Engineer: The target is a YchJ-like middle NTF2-like domain-containing protein from Fusobacterium.

Target sequence: MSNPKTALELMKARYEAYTKGNIEFIKNTHDPKTAKGIDWKEAEEWSKNSKWLGLEIVETIAGTQFDKEGIVEFKARYVDLISGEEVVHHERSYFVKKGRHWYYKGWLPIK

Starting nanobody, numbered sequentially: DVQLVESGGGLVQPGGSLRLSCAASGRTSRIFATGWFRQAPGKAREFVVAINKYGNTSDAVSLEGRFTISRDNAKNTVYLQINSLRPEDTAVYYCASGLRPLLPSYYIANYYDYWGQGTLVTVSS

The two are predicted to dock like this:
């Protein structure tokens, strides 16, 4: 994948990585300080056992190529292929730029 | 080391509303996410909705937005508001809490470390 230049570009790239089961990209773009406790094998299984139905961007705040921080609020829709359960996930995500690379840092409160 | 107690179940008529509560005690500061599941007689347990400590949510689409989750951090309580109740919503409703941060796979029951005993919701026909 090319190097995302904005927080939104990274969010979309991470979504695409999930659709392809590319958890290595997810790990490499996650800020290691906030990645503690994540079970990456569980994440891979989730990604590969899901039928991904789309990504809706609700809001972006900052996160341009000239910023060091950004917020992306989104909804992701998917179906668990084992149970057939369709789920909508709504998240407000925080991104930071370190050097020339964007990283997902974690969750922010939804108002 | 976390205990969960559901309340608020009962008998309600179709089209009615209920608010279920999930009160947490013990080491509640460790809770990352709380979810609601339900089990109708003779059926498998199914995911309803979940919320993490930041307010990010996952919802079962089949429930058509009739189920809303919320948190009251001061009371260590998570609520499930159920609107437009239908007879098929009759089930035992369970709350569950998970301690570890997780990518958005909250619909998976195996994520959850602690479970309540359940509260029965009966929708008369």
């Amino acid at each position: 994948m090319s190097n995302p230049k904005t927080a939104l570009e990274l969010m979309k790239a991470r979504y695409e990585a999930y659709t392809k089961g590319n958890i290595e990209f997810i790990k490499n773009t996650h800020d290691p300080k906030t990645a503690k406790g994540i079970d990456w094998k569980e994440a891979e299984e989730w990604s590969k056992n899901s039928k991904w139905l789309g990504l809706e961007i609700v809001e972006t705040i900052a996160g341009t190529q000239f910023d060091k921080e950004g917020i992306v609020e989104f909804k992701a829709r998917y179906v668990d292929l084992i149970s057939g359960e369709e789920v909508v996930h709504h998240e407000r995500s925080y991104f930071v730029k370190k050097g020339r690379h964007w990283y997902y840092k974690g969750w922010l409160p939804i108002k | 080391d976390v205990q969960l107690v559901e309340s608020g179940g009962g008998l309600v008529q179709p089209g009615g509303s209920l608010r279920l509560s999930c009160a947490a005690s013990g080491r509640t500061s460790r809770i990352f996410a709380t979810g609601w599941f339900r089990q109708a007689p003779g059926k498998a347990r199914e995911f309803v909705v979940a919320i993490n400590k930041y307010g990010n949510t996952s919802d079962a689409v089949s429930l058509e937005g009739r189920f809303t989750i919320s948190r009251d951090n001061a009371k260590n309580t998570v609520y499930l508001q159920i609107n437009s109740l239908r007879p098929e919503d009759t089930a035992v409703y369970y709350c569950a809490s998970g301690l570890r941060p997780l990518l958005p796979s909250y619909y998976i029951a195996n994520y959850y470390d602690y479970w309540g005993q359940g509260t029965l919701v009966t929708v008369s026909s």

Analyst: All structures and outcomes here are computed predictions, not measurements.

Engineer: The first trial is R100P+Y106Q in the binder's CDR3. R100 forms a salt bridge with target E42, and Y106 rests against target H89. Is predicted binding preserved, improved or reduced?

Analyst: Sharply reduced, with no reliable pose. Losing the charge pair or the aromatic contact could each matter. The starting design remains the reference.

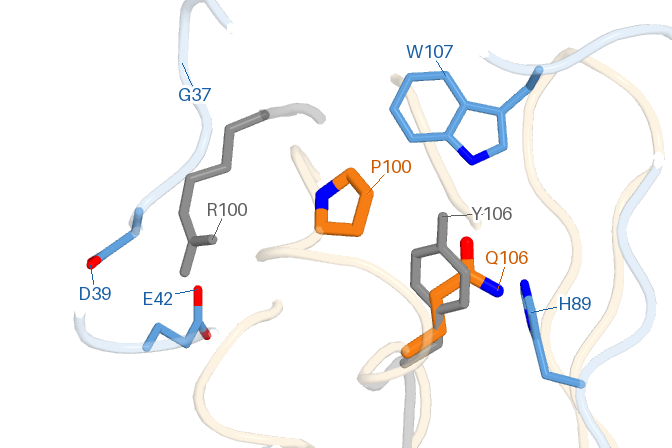
R100P+Y106Q overlaid on the earlier pose, with old side chains gray, new ones orange and target residues, including E42 and H89, blue. Only one of the repeated predictions is pictured each time, with dashes for its possible hydrogen bonds; the text follows the consensus of the predictions, so the two can differ.

Engineer: Next is N56L+R100L. In CDR2, N56 touches target E91 and W107 and hydrogen-bonds to the backbone of R92 and L108. Does variant or reference bind more tightly in the model?

Analyst: The reference, by far; the variant has no dependable placement. Leucine side chains supply neither hydrogen bonds nor salt bridges, though the two effects can't be separated.

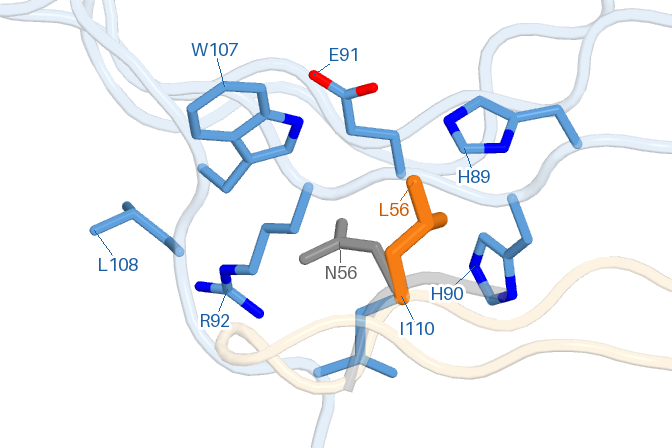
N56L overlaid on the earlier pose, near target E91, R92, W107 and L108.

Engineer: CDR1's F32 lies against target W107, while CDR3's P104 contacts target W46 and H89 and bonds to Y78 through its backbone. Does F32A+P104T improve predicted binding, or is it a liability?

Analyst: It's a liability, leaving the pose uncertain. Removing an aromatic ring or loosening the loop could be responsible.

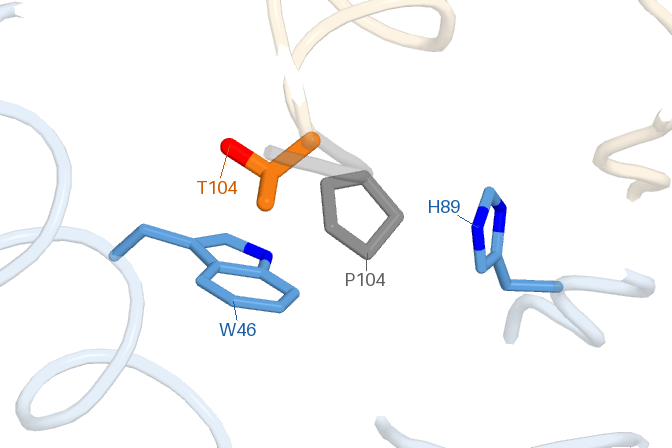
P104T with target W46 and H89.

Engineer: CDR2's Y54 packs against target W107 and shares a backbone hydrogen bond with I110. What is predicted for Y54D?

Analyst: Greatly reduced binding, without a trustworthy pose. A small, charged side chain is probably a poor partner for tryptophan.

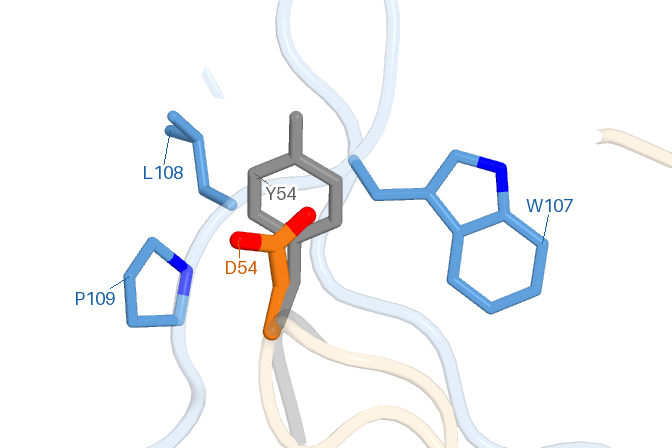
Y54D beside target W107, L108 and P109.

Engineer: N56S shortens the residue that bonds to the target's R92 and L108 backbone. How does it compare with the reference in the model?

Analyst: They look equivalent, so the reference stays. Serine keeps only the contact with target E91, and binder F47 loses target V87. Those asparagine hydrogen bonds appear dispensable.

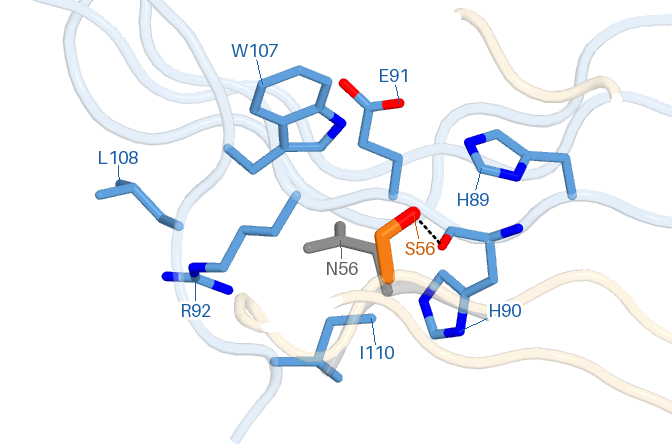
N56S near target E91, R92, W107 and L108.

Engineer: CDR3's L102 only grazes target E42 and W107. Is L102I expected to help or hurt?

Analyst: It improves predicted binding and becomes the reference. Isoleucine merely brushes target W107, so contacts don't explain the gain; earlier branching may steady the loop.

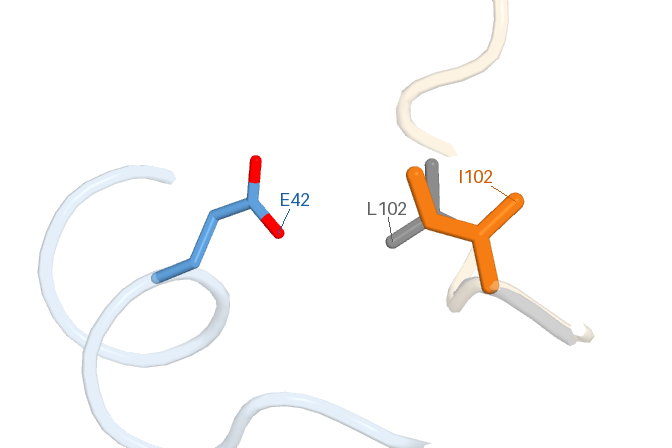
L102I near target E42.

Engineer: F32Y adds a hydroxyl to the ring against target W107. Is modelled binding preserved, improved or reduced?

Analyst: Reduced. Tyrosine hardly reaches that tryptophan, binder P101 loses it, and binder Y106 loses target H89. The hydroxyl may disturb how the loops sit together.

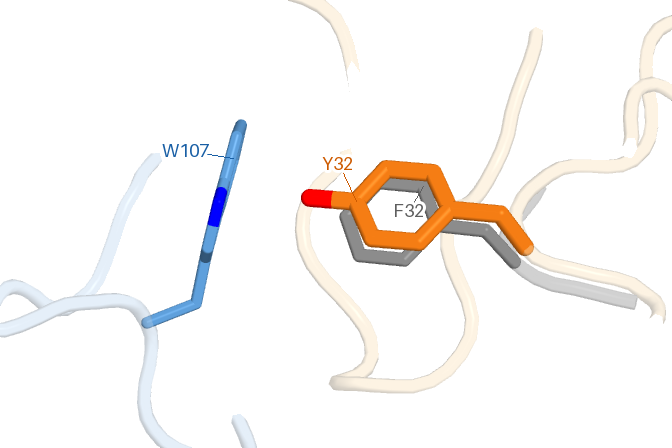
F32Y beside target W107.

Engineer: CDR2's G55 has only a glancing contact with target I110. Which is predicted to bind better, G55D or the reference?

Analyst: Neither, and the reference is kept. Aspartate touches I110 just as lightly, suggesting a peripheral position with room for a charge.

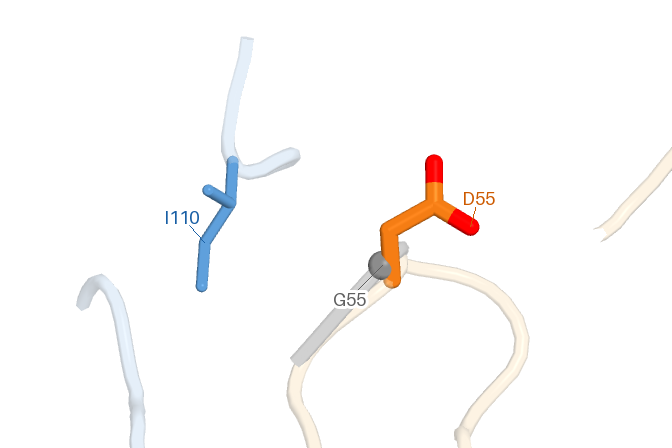
G55D near target I110.

Engineer: F32R puts a positive charge where the ring meets target W107. Is that a predicted asset or liability?

Analyst: A severe liability, with no convincing pose. Arginine can stack on tryptophan, but this spot seems to prefer a compact, nonpolar ring.

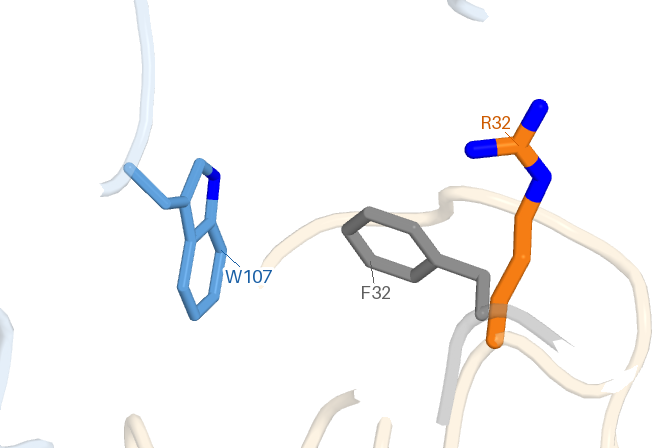
F32R beside target W107.

Engineer: Y106R replaces the ring against target H89. What happens to predicted binding?

Analyst: It is reduced. Arginine finds no stable partner, and binder Y107 loses target W46. The tyrosine may both cover the histidine and support its own loop.

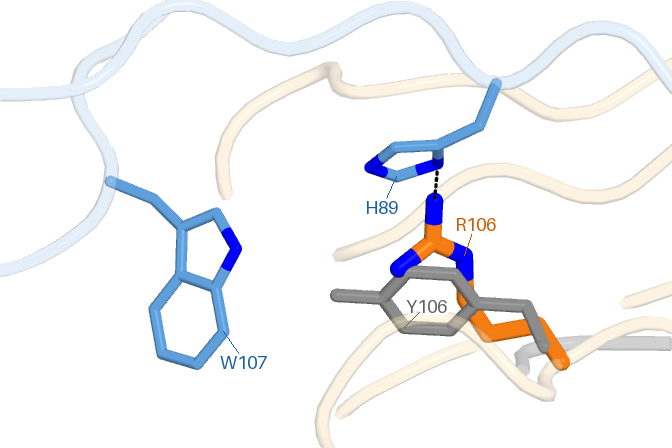
Y106R with target H89 and W107.

Engineer: In the reference, Y54 touches target P109 as well as W107 and I110. How does Y54N compare?

Analyst: The reference is predicted to bind far more tightly, and the variant's pose is unresolved. Neutral asparagine fares like aspartate, pointing to the missing ring more than to charge.

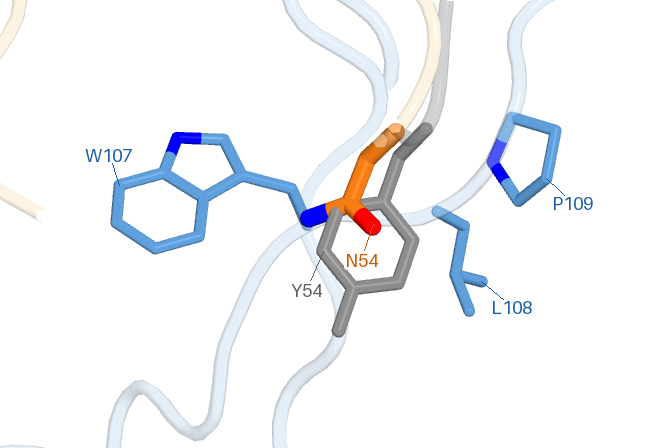
Y54N beside target W107, L108 and P109.

Engineer: Y54W+P101V changes two residues that pack against target W107, the second in CDR3. Does it help or hurt in the model?

Analyst: It hurts. Both new residues keep their predecessors' contacts, but binder Y106 loses target H89. Extra bulk or the lost proline might shift CDR3.

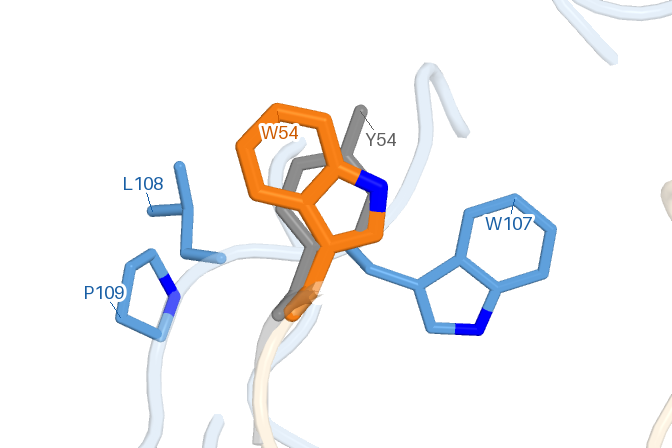
Y54W beside target W107, L108 and P109.

Engineer: The binder's Y107, in CDR3, contacts target W46, Y78, D80, E85 and V87. Does Y107N preserve, improve or reduce predicted binding?

Analyst: It improves it greatly and becomes the reference. Asparagine hydrogen-bonds to target Y78 and D80 and packs against Y78 and V87, while binder I108 now reaches target W46. Tyrosine may be too bulky here.

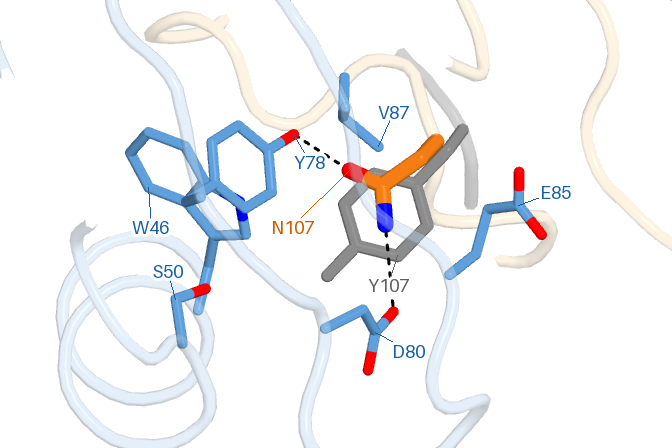
Y107N among target W46, Y78, D80, E85 and V87.

Engineer: CDR2's S58 hydrogen-bonds to target H89. Does the model favor S58D or the reference?

Analyst: The reference, by a wide margin; the variant has no credible pose. A larger, charged group probably fits badly where CDR2 runs along the target's strand.

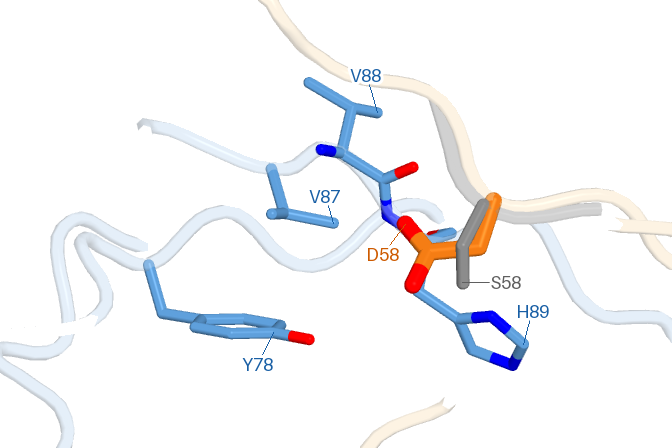
S58D overlaid on the earlier pose, near target Y78, V87, V88 and H89.

Engineer: In CDR3, L103 nestles against target Y18, I38 and W40, and I108 against W46. Is L103I+I108A a predicted gain or liability?

Analyst: A liability. I103 keeps the same partners, but A108 has no lasting contact. Uncovering target W46 is a plausible cause, though neither swap is isolated.

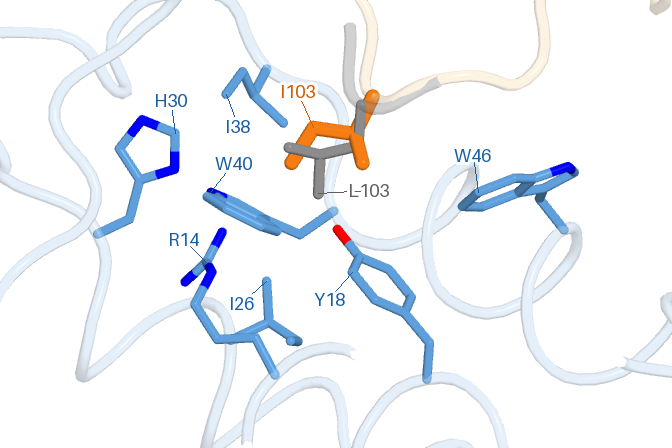
L103I among target Y18, I38 and W40.

Engineer: CDR2's D59 makes a backbone hydrogen bond with target V88, and Y106 lies on target H89. How does predicted binding respond to D59N+Y106N?

Analyst: It is reduced. N59 retains the backbone bond, while N106 loses steady contact. That echoes Y106R, although D59N may contribute.

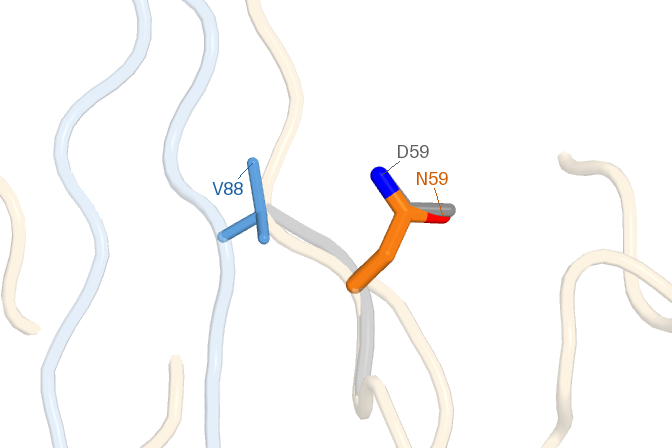
D59N beside target V88.

Engineer: CDR3's S105 touches target W46, and N107 bonds to target Y78 and D80 and touches V87. Which binds more tightly in the model, S105F+N107V or the reference?

Analyst: The variant, which becomes the reference. F105 packs against target Y18, W46, S47, W52 and Y78, and V107 against Y78, D80, E85 and V87. Binder I102 gains target W46, and P104 trades it for Y18. Filling this aromatic pocket plausibly helps, and binder position 107 may need modest size more than hydrogen bonds, but neither swap earns separate credit.

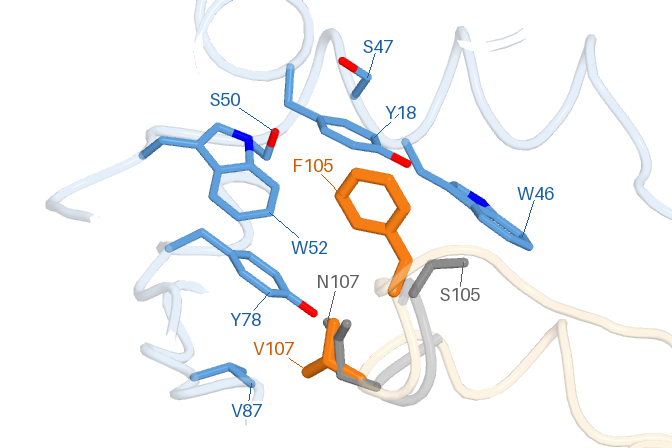
S105F+N107V among target Y18, W46, W52, Y78 and V87.

Engineer: F32Y+Y54L alters two rings that lie against target W107. Is it expected to improve binding or be a liability?

Analyst: A major liability. Both still touch that tryptophan, binder N52 and Y106 join them, and L54 keeps its backbone bond and adds target L108 and P109. However, binder P101, L103 and Y106 lose target W107, W40 and H89, respectively. CDR3 seems displaced, partly as with F32Y alone.

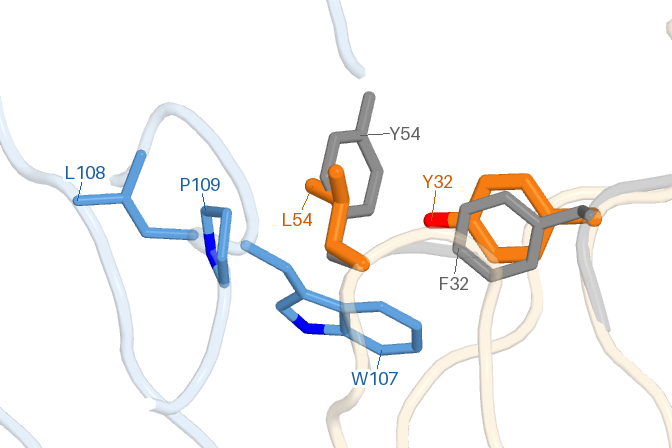
F32Y+Y54L beside target W107, L108 and P109.

Engineer: Which design comes out best overall?

Analyst: The one carrying L102I+S105F+Y107V. It is predicted to bind far better than the start, with a confidently modelled interface.

Final sequence: DVQLVESGGGLVQPGGSLRLSCAASGRTSRIFATGWFRQAPGKAREFVVAINKYGNTSDAVSLEGRFTISRDNAKNTVYLQINSLRPEDTAVYYCASGLRPILPFYVIANYYDYWGQGTLVTVSS

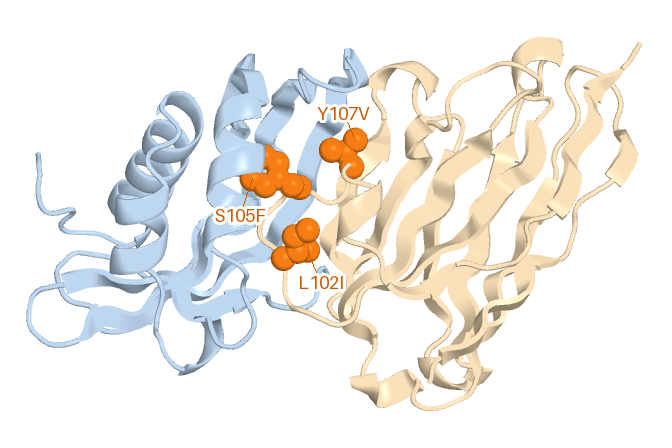
The final complex, with the target pale blue, the binder pale orange and side chains that differ from the start as orange spheres.

Engineer: What does this target want from a binder?

Analyst: The predictions favor backbone pairing of binder T57, D59 and V61 with the target strand from E86 to H90, with little S58 bonding to H89. They favor binder F32 and Y54 against target W107, and Y106 against target H89. The R100 salt bridge to target E42 persists, though its worth is never isolated.

Around target Y18, W46, W52 and Y78, they favor a hydrophobic CDR3, with isoleucine at binder 102 and 108, phenylalanine at 105, and a modest side chain such as valine or asparagine at 107. Binder 55 tolerates aspartate and 56 serine. The predictions argue against charge at binder 32, 54, 58 or 106, small polar residues at 54, and tyrosine at 32 or 107.